Scientist: The target is BrxF, a bacterial P-loop-containing protein of the BREX-3 system, and the binder is a 71-residue minibinder.

The target sequence, possibly just one domain, is: MKLLSTLIKSFNVNMDLLKKITIPIIFCSLEPRLIKLIDECKYQKLSLNLELSKTLLKKEIHNRTQFVTDEVMEIVNSKHGPIFLIDYEMLFDPRYQIDVIKLFCELSRKTQIIVKWCGTFEDNHLIFATPDYSDYHSYNINNYQIICVN

The starting binder is: SNKEIAEAKAKRFQELAQLYLQTTDPEEKKRYKKEMKEIMMFLVENPEILDQVDPDKRRFMYQNVPIYPLN

Predicted complex (target, then binder):
């Protein structure tokens, strides 16, 4: 079976959608109306950069990379409720070898997840950085079960 | 001020990263990494200060959290 994404306009985002999602919503832009709706739906802001760094700074060197996905899941699951991911770009480090969009999909199985995309969106691709950077990534949204808001 | 502390920590972190890359002495590398780790531990425990660090410098610091070899 092929994974299919949905691309919608910010105008189409309402409280019913935010309360009933079962797959991630990825916001390529945020306007004041959307920020207000997200707050009204009780989404908790979460910085993975901060929380993951706290954990990784304490771990033994040999365990860091193979446990990063598990650590992210633990952090998110511990919050109990809908999560708004705002800072997570450290996950694009190629040493972790993580498909970040797939990770968002995995997180959404237990927790309602929305994300502010930290890069750009072009031609149905979620893009982080530029090709000359070692953490560059481009994700074809059609390969994932997500909702993109542009 | 939080901004002055943030700027000092970010500046020192960048200096240490350069020293780490330039030295071949294993004991100097250990000292530089230890101080870089201490700076990051301070900042993650004081997020109001970390928020005052320039965004590009914050990104650089986060990229250096996995500063040990993988394996």
């Amino acid at each position: 079976m092929k994974l299919l994404s949905t691309l919608i306009k910010s105008f189409n985002v309402n409280m019913d959608l935010l309360k009933k999602i079962t797959i991630p919503i990825i916001f390529c832009s945020l306007e004041p109306r959307l920020i207000k709706l997200i707050d009204e739906c009780k989404y908790q802001k979460l910085s993975l950069n901060l929380e993951l760094s706290k954990t990784l700074l304490k771990k033994e060197i040999h365990n860091r990379t193979q446990f990063v996905t598990d650590e992210v899941m633990e952090i998110v699951n511990s919050k109990h409720g809908p999560i708004f991911l705002i800072d997570y770009e450290m996950l694009f480090d190629p040493r972790y070898q993580i498909d970040v969009i797939k990770l968002f999909c995995e997180l959404s199985r237990k927790t309602q997840i929305i994300v502010k995309w930290c890069g750009t969106f072009e031609d149905n691709h979620l893009i982080f950085a530029t090709p000359d950077y070692s953490d560059y990534h481009s994700y074809n949204i059609n390969n994932y079960q997500i909702i993109c808001v542009n | 001020s939080n901004k002055e502390i943030a700027e000092a920590k970010a500046k020192r972190f960048q200096e240490l990263a350069q020293l780490y890359l330039q030295t071949t002495d294993p004991e100097e590398k250990k000292r530089y990494k230890k101080e870089m780790k201490e700076i990051m531990m301070f900042l993650v425990e004081n997020p109001e200060i970390l928020d005052q660090v320039d965004p590009d410098k914050r990104r650089f610091m986060y990229q250096n959290v996995p500063i040990y070899p993988l394996n």

Where does it sit?

Colleague: Its second and fourth helices lie against a largely helical site, which includes the target's stretch from N49 to K58 along with M90, R95, Y96 and the loop residue D135. All structures and binding changes here are computed predictions, not observations.

Scientist: How's binding affected by Y68L, in the binder's fourth helix?

Colleague: Positively, by prediction. The tyrosine rests against the target's I61 and R64. With leucine the pose shifts, position 68 meets the target's L57 instead, and binder P66 reaches target R95. Leucine against leucine is a good hydrophobic match, though the shift itself may contribute. This design becomes the parent sequence, the best so far and the base for further mutations.

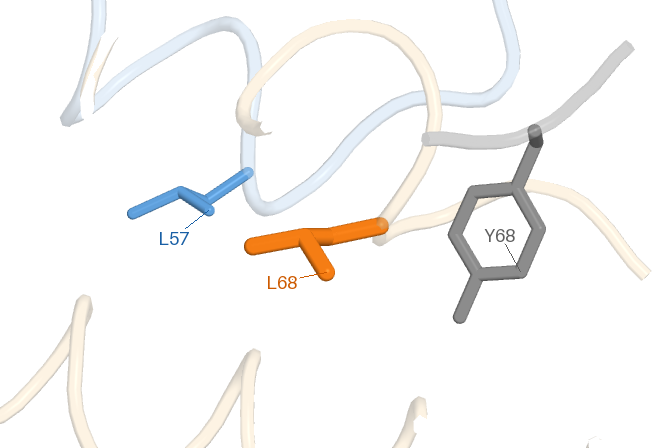
Y68L near target L57, with the old binder laid onto the new pose; the old side chain is gray, the new one orange and target residues blue. The close-ups each come from a single predicted structure, whose polar contacts are dashed; the text follows the consensus of the predictions, so the two can differ.

Scientist: Could V44F, in the second helix, weaken the interaction?

Colleague: Yes, it's predicted to. Valine nestles against the target's L50, K54 and L57. Phenylalanine keeps those neighbors and adds target S53, while binder V65 gains a backbone hydrogen bond to target R64. The extra contacts don't explain the loss, but the ring may be too bulky here. V44 stays.

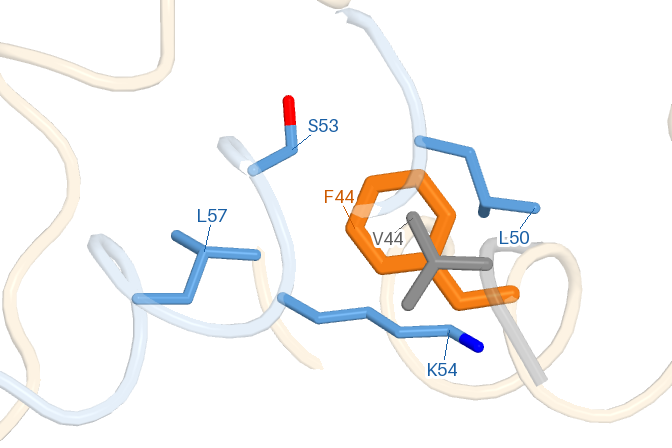
V44F with target L50, S53, K54 and L57.

Scientist: Does V65F, in the fourth helix, bring about stronger binding than the parent sequence?

Colleague: No, predicted binding weakens greatly. Valine sits among the target's S53, L56, L57 and M90, and with phenylalanine the complex can't be modelled reliably. I'd infer a snug, mostly hydrophobic spot with no room for a ring. V65 stays.

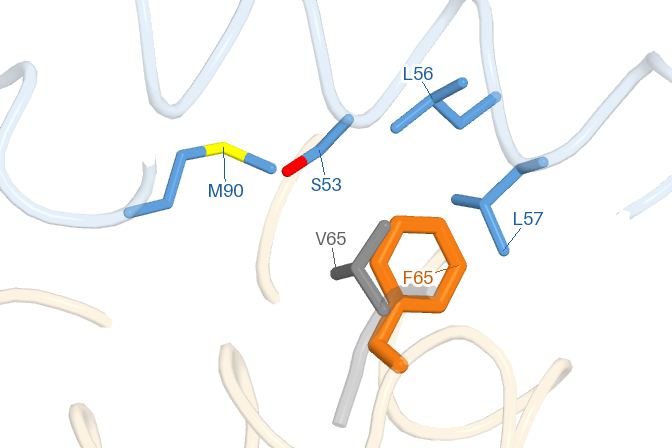
V65F with target S53, L56, L57 and M90.

Scientist: How's binding affected by Q63V, in the same helix?

Colleague: It isn't, really, in the prediction. The glutamine's backbone hydrogen-bonds to target R95, whereas valine only grazes the target's D93 and R95. That bond seems dispensable, and the parent sequence is unchanged.

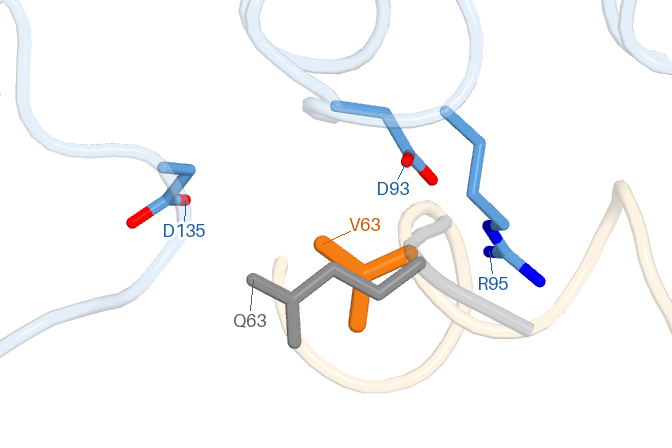
Q63V with target D93, R95 and D135.

Scientist: Could P69E, in the binder's tail loop, weaken the interaction?

Colleague: Unlikely; predicted binding stays similar. Proline leans on target L57, while glutamate forms a salt bridge with target R64 and a hydrogen bond with Y96. Elsewhere, binder P66 picks up target D93, but binder V44 loses target L57, R59 loses its salt bridge to target D135, and Q63 loses its bond to target R95. Gains and losses may cancel, and P69 stays.

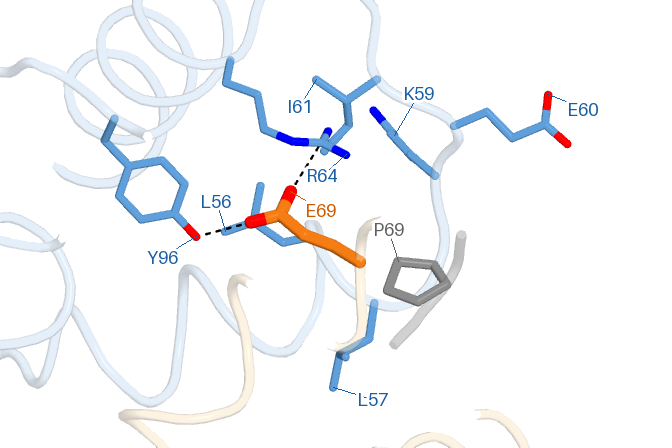
P69E with nearby target residues, including L57, R64 and Y96.

Scientist: Does Q63K bring about stronger binding?

Colleague: Yes, stronger binding is predicted. The backbone hydrogen bond to target R95 gives way to a salt bridge with target D135. Since valine here changes little, the gain probably comes from lysine's long, positively charged side chain reaching the aspartate. Q63K joins Y68L in the parent sequence.

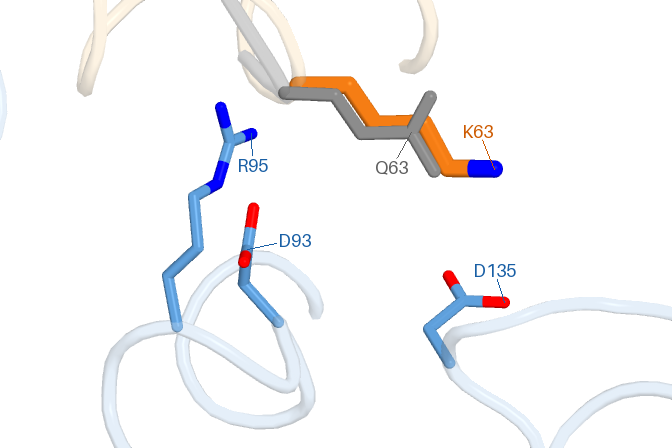
Q63K with target D93, R95 and D135.

Scientist: How's binding affected by Y62F, also in the fourth helix?

Colleague: Hardly at all, by prediction. Tyrosine lies against the target's N49 and L50, and phenylalanine does too, adding S53. Binder K63 gains target F128, while binder V65 loses target L56. The hydroxyl appears unnecessary, but with no clear gain the parent sequence keeps tyrosine.

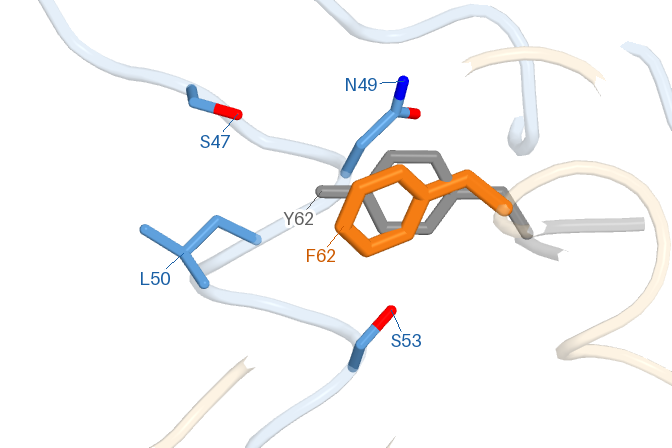
Y62F with target S47, N49, L50 and S53.

Scientist: Could R59T in the fourth helix, together with P69I in the tail, weaken the interaction?

Colleague: Yes, the prediction is far weaker binding. In the parent sequence, binder R59 has no consistent partner and P69 only brushes the target's L56, L57, K59 and E60, yet the double mutant has no dependable placement. Such light contacts don't explain that, and neither mutation can be blamed alone. Both are dropped.

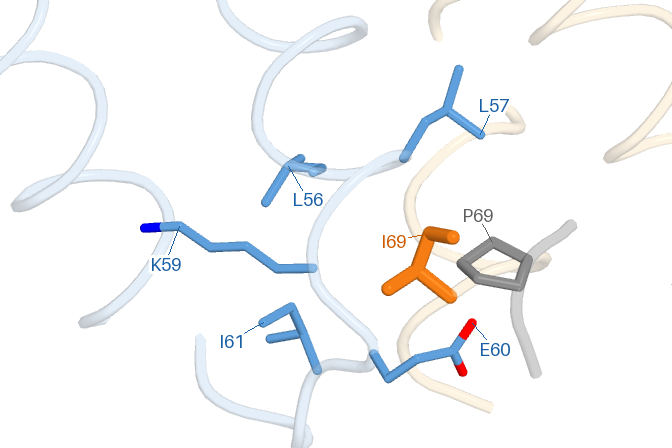
P69I with target L56, L57, K59, E60 and I61.

Scientist: Does Y62R bring about stronger binding?

Colleague: No, modelled binding falls sharply. Tyrosine covers the target's N49 and L50, and with arginine the binder's position becomes uncertain. As phenylalanine is tolerated, this surface probably suits an uncharged ring better than a flexible, charged chain. The mutation is discarded.

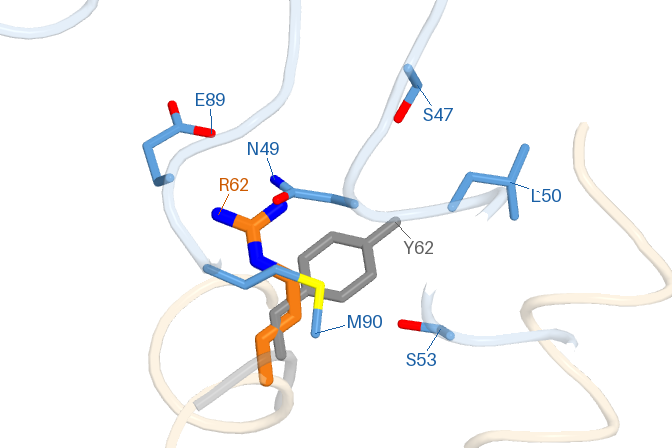
Y62R laid onto the earlier design's pose, with target residues including N49, L50 and S53.

Scientist: How's binding affected by K37F, in the second helix, combined with K63E?

Colleague: Very negatively, by prediction. Binder K37 lies along target L57 and hydrogen-bonds to its backbone, and K63 pairs with target D135. With both replaced, no trustworthy complex emerges. Phenylalanine's side chain can't donate that hydrogen bond, and glutamate would put a negative charge near the aspartate. Either or both could be responsible, and both lysines stay.

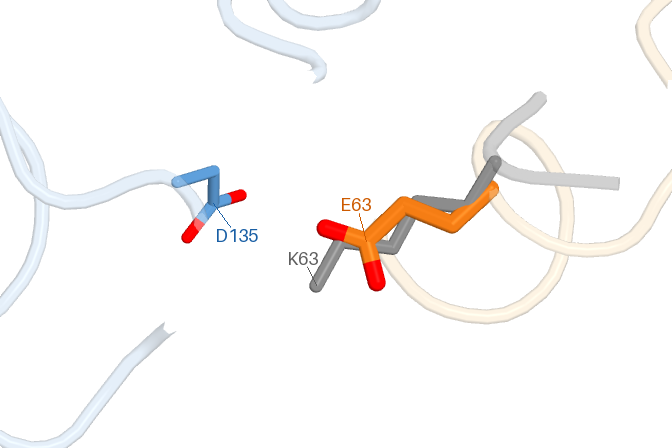
K63E with target D135.

Scientist: Could P66D, in the fourth helix, weaken the interaction?

Colleague: Yes, it's expected to. Proline rests on target Y96, and its backbone hydrogen-bonds to target R64. Aspartate loses that backbone bond but makes salt bridges with the target's R64 and R95 and a hydrogen bond with Y96, while binder Y62 gains target S53. That looks attractive, so the contacts alone don't account for the result. Proline's rigidity may matter, or stripping water from those charges may cost too much. P66 stays.

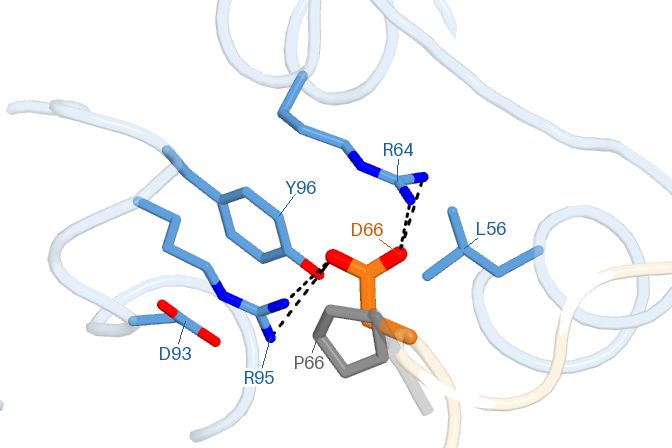
P66D with target L56, R64, D93, R95 and Y96.

Scientist: Does P47I, in the third helix, bring about stronger binding?

Colleague: No, binding is predicted to weaken. Proline only skims target L50, and isoleucine makes fuller contact with it. The contacts give no reason for the decline, but added hydrophobic bulk here seems insufficient. The mutation isn't kept.

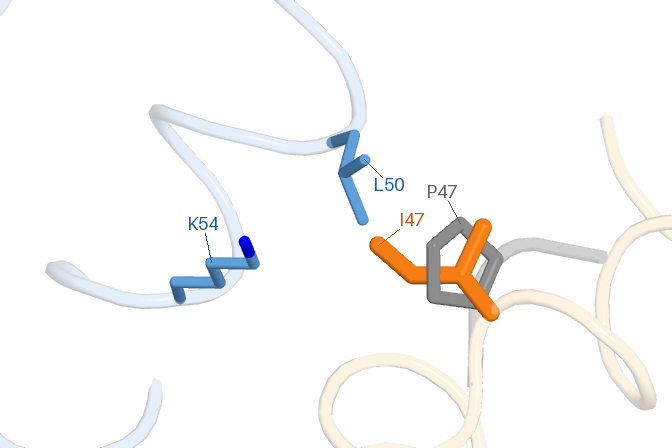
P47I with target L50 and K54.

Scientist: How's binding affected by P66R?

Colleague: Negatively, and the predicted loss is large. Arginine touches the target's R95 and Y96, and binder Y62 again gains target S53. But the backbone bond to target R64 disappears, and a positive charge now sits close to R95. With either charge doing worse, proline itself probably matters, and repulsion may explain arginine's heavier penalty. P66 stays.

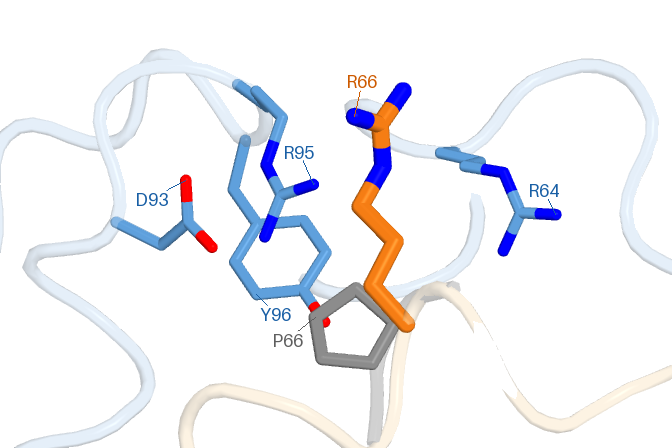
P66R with target R64, D93, R95 and Y96.

Scientist: Could P47E together with Y62F weaken the interaction?

Colleague: Unlikely; the pair is predicted to strengthen it. Where proline skims target L50, glutamate lies against it and forms a salt bridge with target K54, despite the like charge of target E51 nearby. F62 keeps the target's N49 and L50 and adds S53. Binder R59 gains target E89 and P66 gains target M90, while V65 loses target L56. Y62F alone is neutral on the same parent sequence, which points to the glutamate, though it may depend on F62. Both are carried forward.

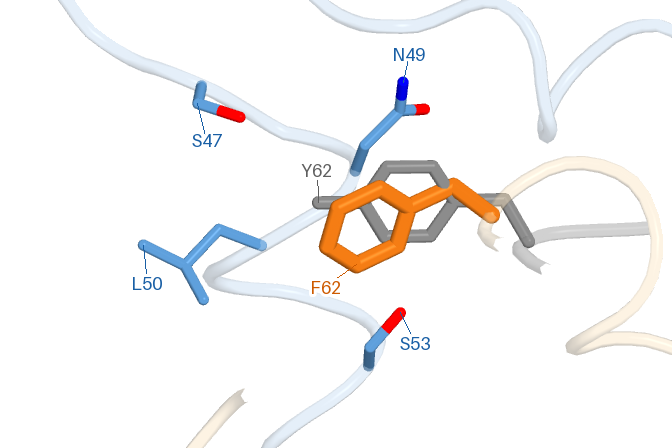
Y62F with target S47, N49, L50 and S53.

Scientist: Does M41K, in the second helix, bring about stronger binding?

Colleague: No, computed binding is much weaker. Methionine and lysine both touch target L57, so the partner doesn't change. The likely trouble is a charge placed against a hydrophobic side chain. M41 stays.

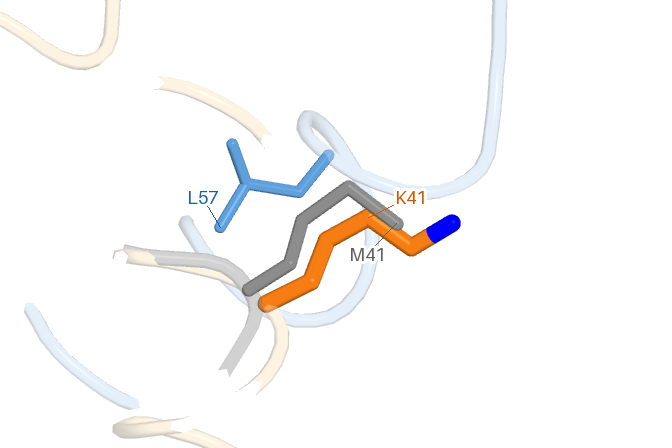
M41K with target L57.

Scientist: How's binding affected by M41L?

Colleague: It isn't, really, as modelled. Leucine keeps methionine's contact with target L57 and also reaches target K58. Set beside lysine, this suggests that being nonpolar matters more here than exact shape. The parent sequence keeps methionine.

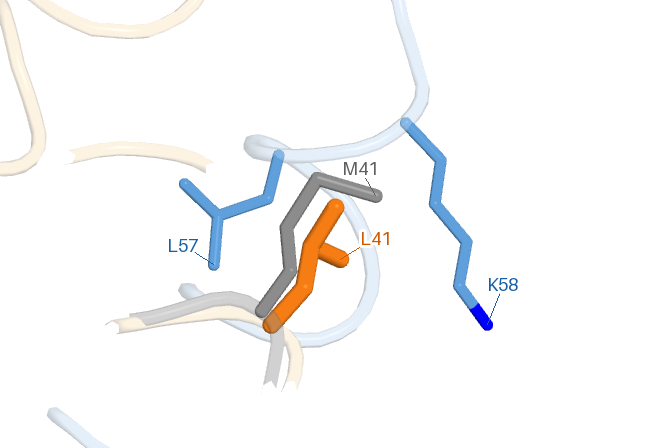
M41L with target L57 and K58.

Scientist: Which design is best overall?

Colleague: The one carrying P47E, Y62F, Q63K and Y68L. It's predicted to bind far better than the starting design, and its interface is modelled with confidence.

Its sequence is: SNKEIAEAKAKRFQELAQLYLQTTDPEEKKRYKKEMKEIMMFLVENEEILDQVDPDKRRFMFKNVPILPLN

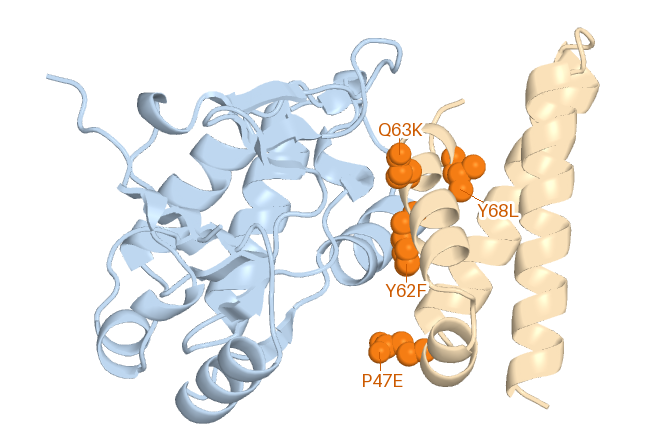
The whole final complex, with the target pale blue, the binder pale orange and side chains that differ from the start as orange spheres.

Scientist: So what does this target want from a binder?

Colleague: The predictions favor a close hydrophobic fit around the target's L57, which is met by binder K37, M40, M41, V44, V65 and L68. That means small valines at 44 and 65, methionine or leucine at 41, and leucine at 68. They also favor an aromatic ring at 62, over the target's N49, L50 and S53, and proline at 66, against the target's M90, D93 and Y96.

Around that core, they favor particular charge pairs: lysine at 63 for target D135 and, with F62 present, glutamate at 47 for target K54. Binder K37 and R59 are prudent to keep, though neither is changed on its own.

They argue against phenylalanine at 44 or 65, isoleucine at 47, a positive charge at 41 or 62, and either charge at 66. Extra contacts, even salt bridges, don't guarantee better predicted binding, especially when they replace a side chain that already fits.